# Mutating a helical minibinder against a HEPN domain-containing protein

The starting design is a 75-residue minibinder that lays its first two helices against a largely helical face of its target, a HEPN domain-containing protein.

Target sequence: MVDSSRYEDWLKMAQKDLRGAKILFEAAGTEELVAFHCQQAVEKYLKAFLIKETGMLHGGHYLMGLLKKCYKINPDFEKFTNHIAYLNSFYIETRYPSSEGLVVEEEDAKKCIEYASEVLAYIF

Starting binder: NEDIEDFLNWLRGILFVLGKAIEKARDSELRRYYEEEYELASKEFKIAERLREERRRRDRDRDRDRDRDRDRDRD

Backbone model:
Amino acid sequence: MVDSSRYEDWLKMAQKDLRGAKILFEAAGTEELVAFHCQQAVEKYLKAFLIKETGMLHGGHYLMGLLKKCYKINPDFEKFTNHIAYLNSFYIETRYPSSEGLVVEEEDAKKCIEYASEVLAYIF
Amino acid sequence: NEDIEDFLNWLRGILFVLGKAIEKARDSELRRYYEEEYELASKEFKIAERLREERRRRDRDRDRDRDRDRDRDRD
């Protein structure tokens, strides 16, 4: 049995990730952590929507895949394509730092917060 | 300050769950994954603790300044 409190728990967790990103952003050198938490916030948010609409948890960490599922239910989600693509572009850097990998700059982290905030602000 | 306390509590919960997952993991690749997540959460915890102390110091300094101003006004 799935009830409304389960999807709301996922929304609560998403908000905690976004708030964590904002807190970490206050400290120098946290840009990869900020991007990671913004990605996690949006992932949990999209999963919450899918739980609410389908009664089932949709697994996976592929943000574009989750967004496509959301779009099929509510086409208004298409407006977040650029947000999700941007957030997804930092996935490798936040999980697999390398000596020659892309560096997440302060402006990148700031944009991650902005985009994640815009997505999570959409009420469904 | 309530937000940073909530964040620290959330990280404590994550560290506890990951610690249990590491202890129980039978697959070395899965254990390595949990260990990396644990290290990340630990780093974030230290950062958040430092931020909390910095905020508390600023709040104590601000309160002292207000108390000194209030005491002078009562003369």
């Amino acid at each position: 049995m799935v009830d409304s409190s389960r999807y709301e728990d996922w929304l609560k967790m998403a908000q905690k990730d976004l708030r964590g990103a904002k807190i970490l952003f206050e400290a120098a050198g946290t840009e990869e952590l900020v991007a990671f938490h913004c990605q996690q916030a949006v992932e949990k948010y999209l999963k919450a929507f899918l739980i609410k609409e389908t009664g089932m948890l949709h697994g996976g960490h592929y943000l574009m895949g989750l967004l496509k599922k959301c779009y099929k239910i509510n086409p208004d989600f298409e407006k977040f394509t650029n947000h999700i693509a941007y957030l997804n572009s930092f996935y490798i850097e936040t999980r697999y730092p390398s000596s020659e990998g892309l560096v997440v700059e302060e402006e990148d982290a700031k944009k991650c917060i902005e985009y994640a905030s815009e997505v999570l602000a959409y009420i469904f | 300050n309530e937000d940073i306390e909530d964040f620290l509590n959330w990280l404590r919960g994550i560290l506890f769950v990951l610690g249990k997952a590491i202890e129980k993991a039978r697959d070395s690749e899965l254990r390595r994954y949990y260990e990396e997540e644990y290290e990340l959460a630990s780093k974030e915890f230290k950062i958040a603790e430092r931020l909390r102390e910095e905020r508390r110091r600023r709040d104590r300094d601000r309160d002292r300044d207000r108390d000194r101003d209030r005491d002078r006004d009562r003369d």

On binder helix 1, Asp3, Ile4, Phe7 and Trp10 follow the target from Lys16 to Leu24. On helix 2, Leu40, Glu44, Ile47 and Leu51 cover the surface around target Leu24 and Leu33, flanked by salt bridges from binder Glu37 and Arg55.

All structures and binding effects described here are computed, not measured. Each design is compared with the parent sequence, meaning the best one so far.

## Design 1

The mutation p.Arg55Asn replaces the helix 2 arginine that pairs with target Glu26. The predicted effect is strongly unfavorable for binding. The binder can no longer be placed reliably, perhaps because a short, neutral asparagine cannot replace the salt bridge.

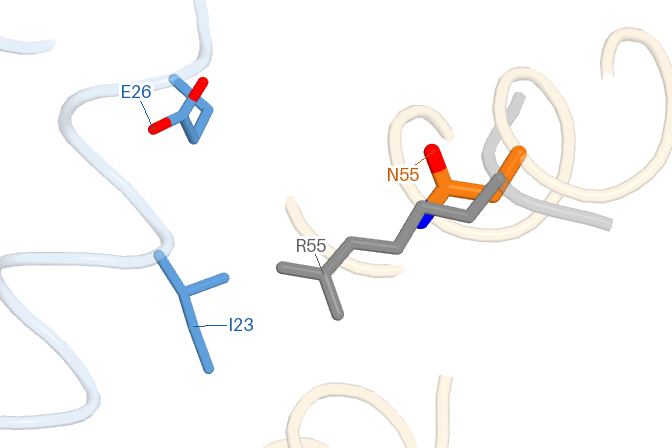
The p.Arg55Asn site, with the old side chain in gray, the new one in orange, and target Ile23 and Glu26 in blue. These views use one predicted model apiece and draw its polar contacts as dashes; the description keeps to bonds found in a majority of the models.

## Design 2

Binder Phe7 lies against target Gly20, Ile23 and Leu24. If the binder takes on p.Phe7Asn, its engagement is expected to be severely impaired. No dependable binding mode emerges. A glycine leaves room on a helix surface, which a ring probably fills better than a small polar amide.

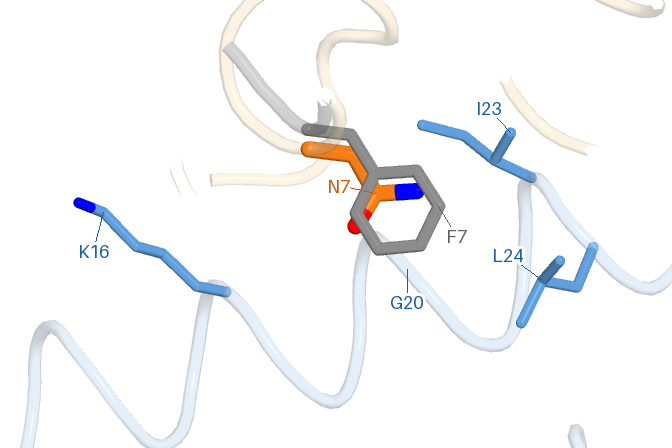
p.Phe7Asn overlaid on the parent pose, with target Lys16, Gly20, Ile23 and Leu24.

## Design 3

Here p.Asp3Glu and p.Arg55Tyr alter the partners of target Arg19 and Glu26, while p.Trp10Phe shrinks the ring against target Lys16, Asp17 and His37. Bearing these substitutions, the binder is predicted to bind far less strongly. Its placement is uncertain; losing the Arg55 salt bridge is a plausible but unisolated cause.

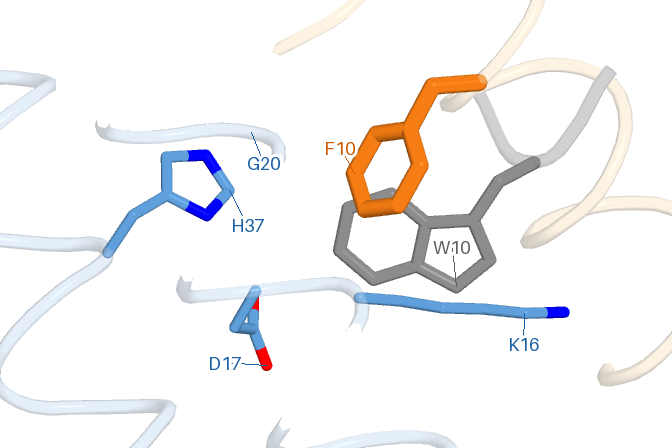
p.Trp10Phe beside target Lys16, Asp17, Gly20 and His37.

## Design 4

On helix 1, p.Asp3Asn removes a charge beside target Arg19 and p.Phe7Leu removes the ring over target Gly20. They come with p.Glu44Leu, replacing a glutamate that touches target Leu24 and Leu33 and hydrogen-bonds to His37. The computed effect is strongly unfavorable. No clear pose results, and leucine's inability to hydrogen-bond is only one possible reason.

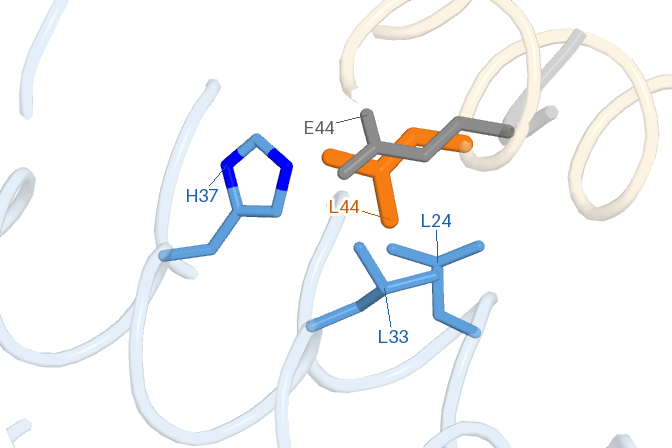
p.Glu44Leu overlaid on the parent pose, with target Leu24, Leu33 and His37.

## Design 5

Binder Ile4, Phe7 and Ile47 together cover target Ile23 and Leu24. With p.Ile4Gly, p.Phe7His and p.Ile47Tyr, engagement is expected to be greatly impaired. The model finds no convincing fit, possibly because so much of that hydrophobic cover changes at once.

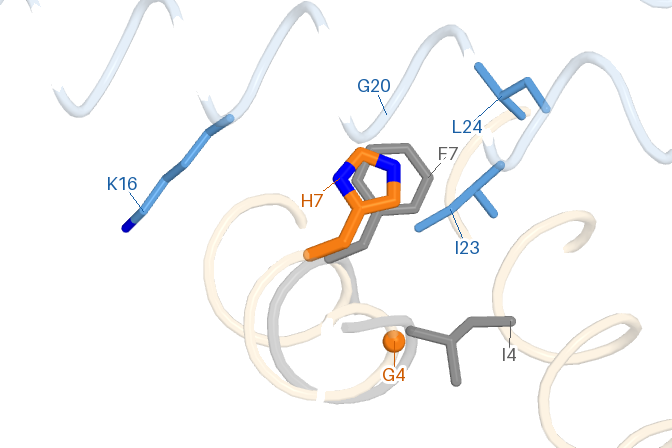
p.Phe7His and p.Ile4Gly overlaid on the parent pose, near target Gly20, Ile23 and Leu24.

## Design 6

The mutations p.Ser28Gly and p.Glu29Arg on helix 2, and p.Arg66Glu on helix 3, change residues with no consistent hold on the target. Bearing them, the binder is predicted to bind more strongly, and this becomes the parent sequence. The new residues make no persistent contact either, so the contacts leave the gain unexplained.

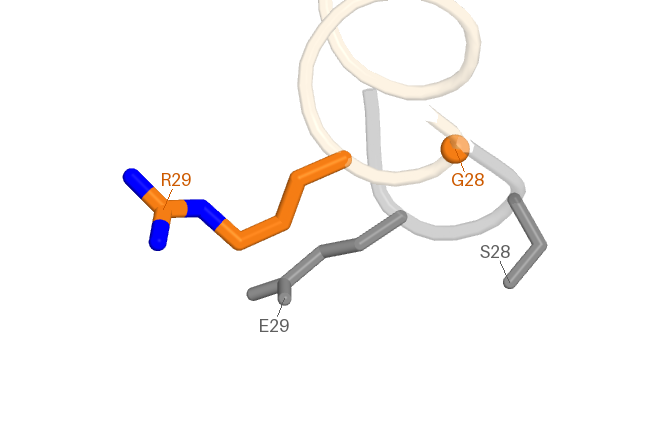
p.Ser28Gly and p.Glu29Arg, with no target residue near enough to draw.

## Design 7

This design combines p.Glu44Tyr, at the hydrogen bond to target His37; p.Leu51Trp, against target Ile23, Glu26 and Ala27; and p.Arg55Asn, at the Glu26 salt bridge. The predicted effect is strongly unfavorable. The complex is poorly defined. Bulkier rings may crowd the interface, though p.Arg55Asn was already damaging alone.

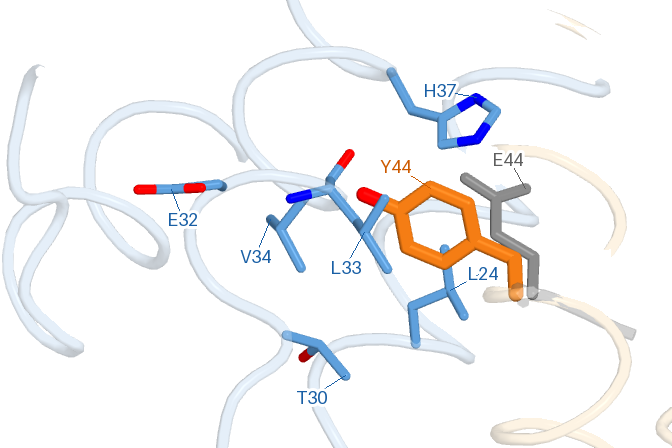
p.Glu44Tyr overlaid on the parent pose, near target Leu24, Leu33 and His37.

## Design 8

In the parent sequence, Asp3 now touches target Ile23, while Glu44 and Arg55 still engage target His37 and Glu26. If the binder takes on p.Asp3Glu, p.Glu44Leu and p.Arg55Tyr, engagement is expected to be severely impaired. No trustworthy pose remains, plausibly because the hydrogen bond and salt bridge go together.

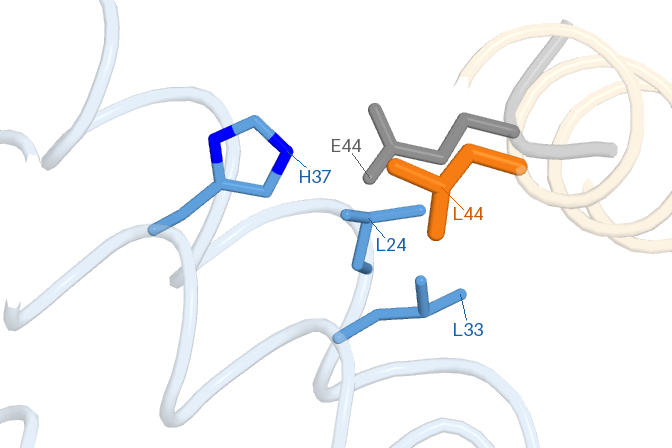
p.Glu44Leu superposed on the parent pose, beside target Leu24, Leu33 and His37.

## Design 9

On its own, p.Glu44Ser shortens the side chain facing target Leu24, Leu33 and His37. Bearing it, the binder is predicted to bind far more strongly, and becomes the parent sequence.

Ser44 gives up target Leu33 but keeps Leu24 and the hydrogen bond to His37. Binder Phe7 now reaches that histidine, while Trp10 leaves it, touches target Met13 and hydrogen-bonds to Asp17. A compact, neutral hydroxyl may let both helices settle better while preserving the polar contact.

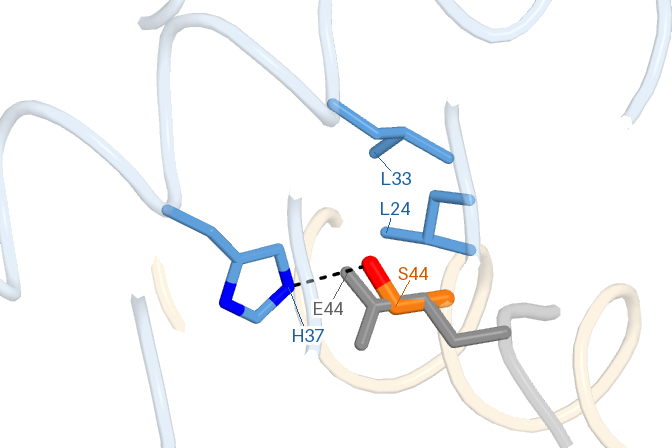
p.Glu44Ser with target Leu24, Leu33 and His37.

## Design 10

Next, p.Ile4Val trims the residue on target Ile23, p.Ser44Thr adds a methyl beside target His37, and p.Ile47Asp replaces the isoleucine on target Leu24 and Thr30. The computed effect is strongly unfavorable. With the pose uncertain, a carboxylate against leucine is a reasonable suspect, but the mutations cannot be separated.

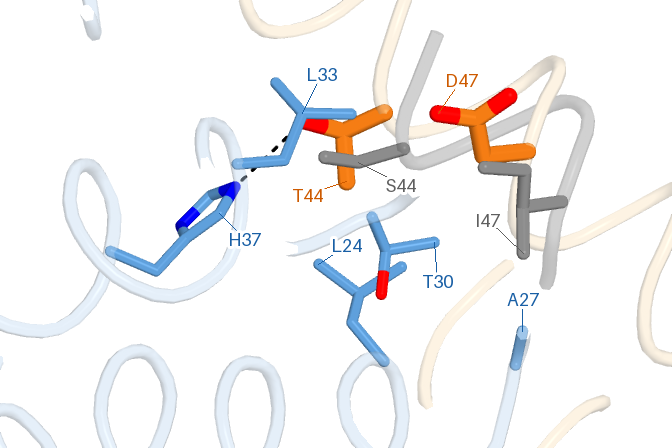
p.Ser44Thr and p.Ile47Asp near target Leu24, Thr30 and His37.

## Design 11

Binder Tyr33, on helix 2, sits against target His61, Tyr91 and Arg95, hydrogen-bonding to the histidine. With p.Tyr33Trp, engagement is expected to be roughly preserved, and the parent sequence stays. Tryptophan retains only the packing with His61 and Tyr91; its broader ring may offset the losses.

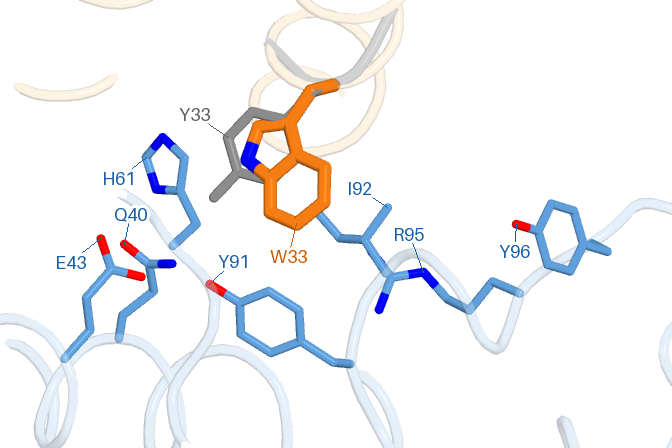
p.Tyr33Trp among target Gln40, His61, Tyr91, Ile92 and Arg95.

## Design 12

Binder Trp10 touches target Met13, Lys16, Asp17 and Lys44; Glu37 touches target Phe36 and pairs with Arg95; and Arg64, on helix 3, has no regular target partner. Bearing p.Trp10Phe, p.Glu37Ala and p.Arg64Pro, the binder is predicted to bind more strongly, and all three are carried forward.

Phe10 keeps target Met13, Lys16 and Asp17, though without the hydrogen bond, and Ala37 keeps Phe36. Binder Phe7 leaves target Ile23, but Asp6 gains a salt bridge to target Lys16, and Tyr33 and Tyr34 gain hydrogen bonds to target Gln40 and His61, respectively. Smaller side chains may permit this adjustment, although no single mutation can be credited.

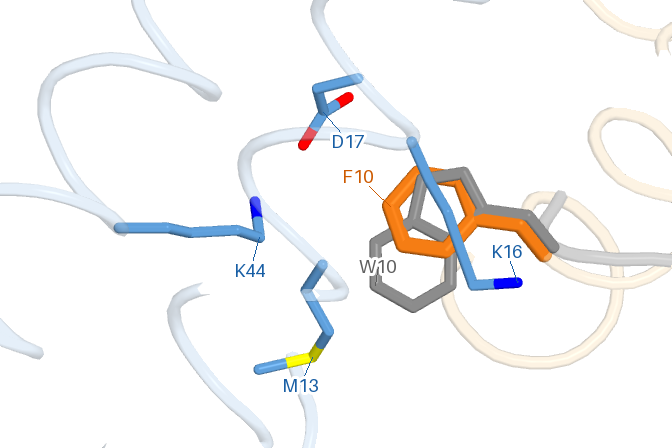
p.Trp10Phe with target Met13, Lys16, Asp17 and Lys44.

## Design 13

Here p.Ile4Met and p.Leu51Trp reshape the packing around target Ile23, while p.Ser44Ala removes the hydroxyl bonded to target His37. The predicted effect is strongly unfavorable. The binder has no well-defined position, which could reflect the missing hydrogen bond, crowding near Ile23, or both.

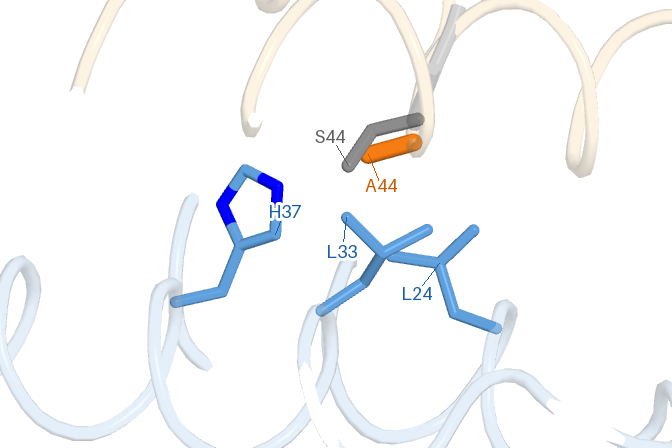
p.Ser44Ala overlaid on the parent pose, with target Leu24, Leu33 and His37.

## Design 14

Binder Ala41, on helix 2, just grazes target Phe36. If the binder takes on p.Ala41Asp, engagement is expected to stay about the same, so the parent sequence is retained. Asp41 rests more fully against Phe36 while binder Tyr34 loses target His61, changes that may cancel.

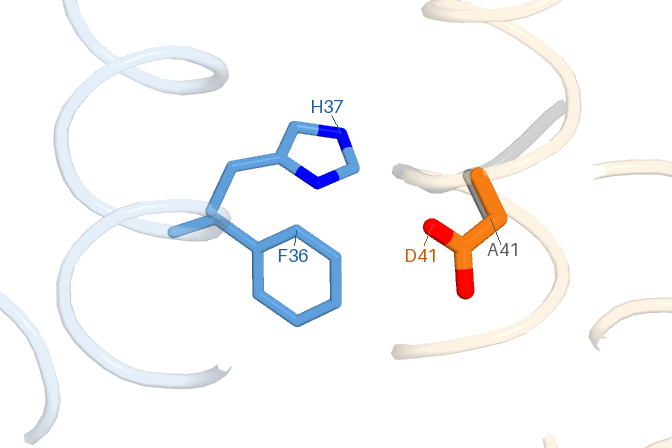
p.Ala41Asp beside target Phe36 and His37.

## Design 15

Binder Leu11 brushes target His37, Ala48 has no lasting target contact, and Arg55 pairs with target Glu26. Bearing p.Leu11Arg, p.Ala48Pro and p.Arg55Lys, the binder is predicted to bind far less strongly. No reliable complex emerges. Proline may disrupt helix 2, so this says little about lysine at position 55.

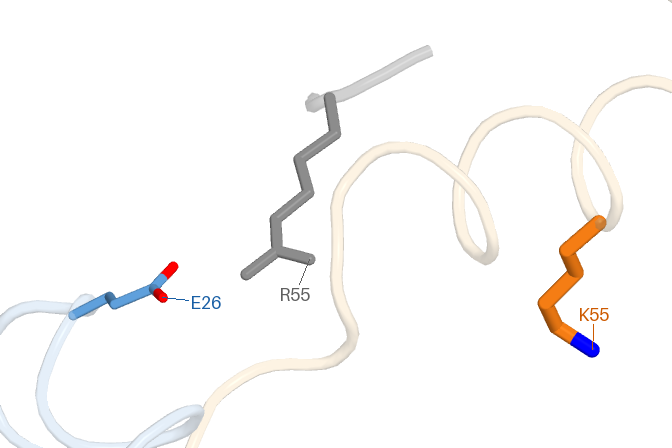
p.Arg55Lys overlaid on the parent pose, with target Glu26.

## Design 16

The mutation p.Val17Asp changes a helix 1 residue skimming target Met1 and Val2, p.Arg29Lys alters what is now a salt bridge to target Glu93, and p.Asp71Leu changes a loop residue without a stable target contact. The computed effect is about neutral, and none is kept. Asp17 and Leu71 find no steady partner and Lys29 scarcely reaches Glu93, suggesting these peripheral contacts matter little.

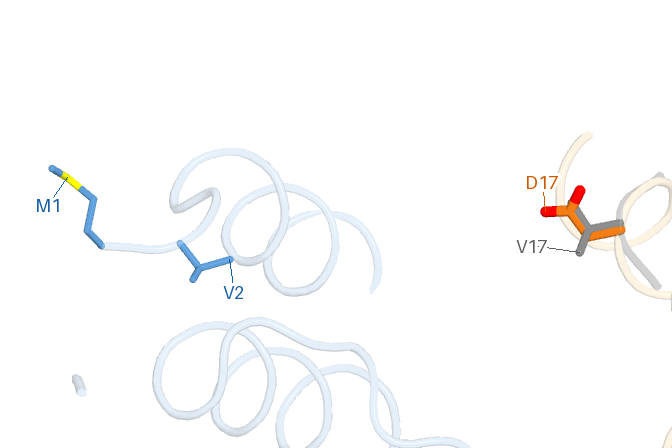
p.Val17Asp near target Met1 and Val2.

## Design 17

Binder Phe7 now rests on target Gly20, Leu24 and His37. With p.Phe7Asn in this background, engagement is expected to be impaired, and the parent sequence stands. Asn7 hydrogen-bonds to the backbone of target Lys16, and binder Asp3 trades target Ile23 for a salt bridge to Arg19. These polar gains apparently do not repay the lost ring packing.

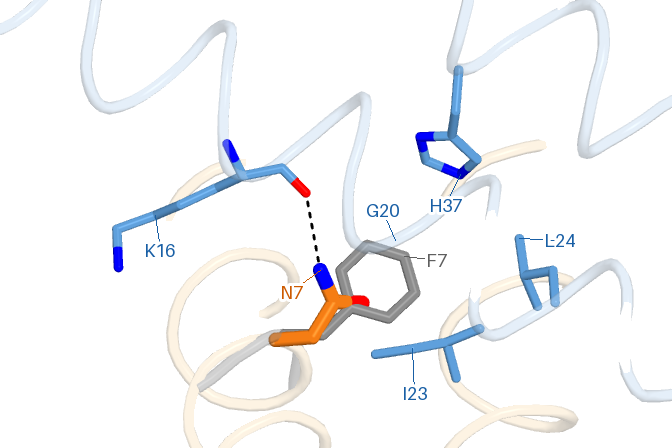
p.Phe7Asn with target Lys16, Gly20, Ile23, Leu24 and His37.

## The resulting binder

Design 12 is the best overall, with a confidently modelled interface and much better predicted binding than the start. It carries p.Trp10Phe, p.Ser28Gly, p.Glu29Arg, p.Glu37Ala, p.Glu44Ser and p.Arg64Pro.

Final binder: NEDIEDFLNFLRGILFVLGKAIEKARDGRLRRYYEEAYELASKSFKIAERLREERRRRDRDRDPDEDRDRDRDRD

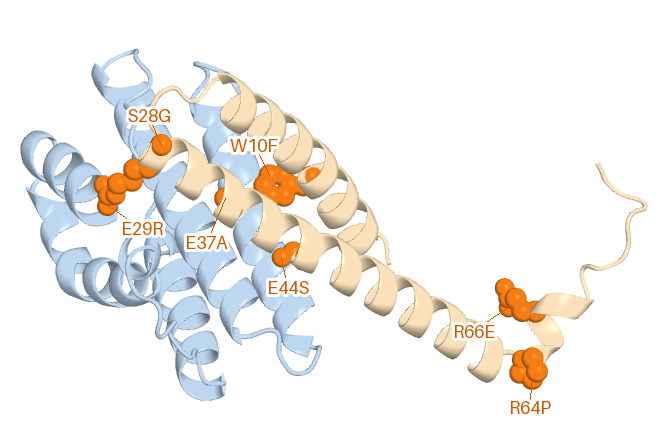
The whole final complex, with the target in pale blue, the binder in pale orange, and side chains that differ from the start as orange spheres.

## What this target wants

The predictions most clearly favor serine at binder position 44, hydrogen-bonded to target His37; phenylalanine at 7, over target Gly20 and Leu24; and arginine at 55, paired with target Glu26. Each is supported by a single-mutation comparison.

More tentatively, they favor aliphatic residues at binder positions 4, 47 and 51 around target Ile23 and Leu24, with phenylalanine at 10 and alanine at 37. Position 33 accepts tyrosine or tryptophan against target His61, and positions 17, 29 and 41 tolerate the changes tried.

They argue against asparagine at binder position 7 or 55. Combined mutations also suggest avoiding bulk or loss of hydrogen bonding at 44, charge at 47, tryptophan at 51 and proline within helix 2.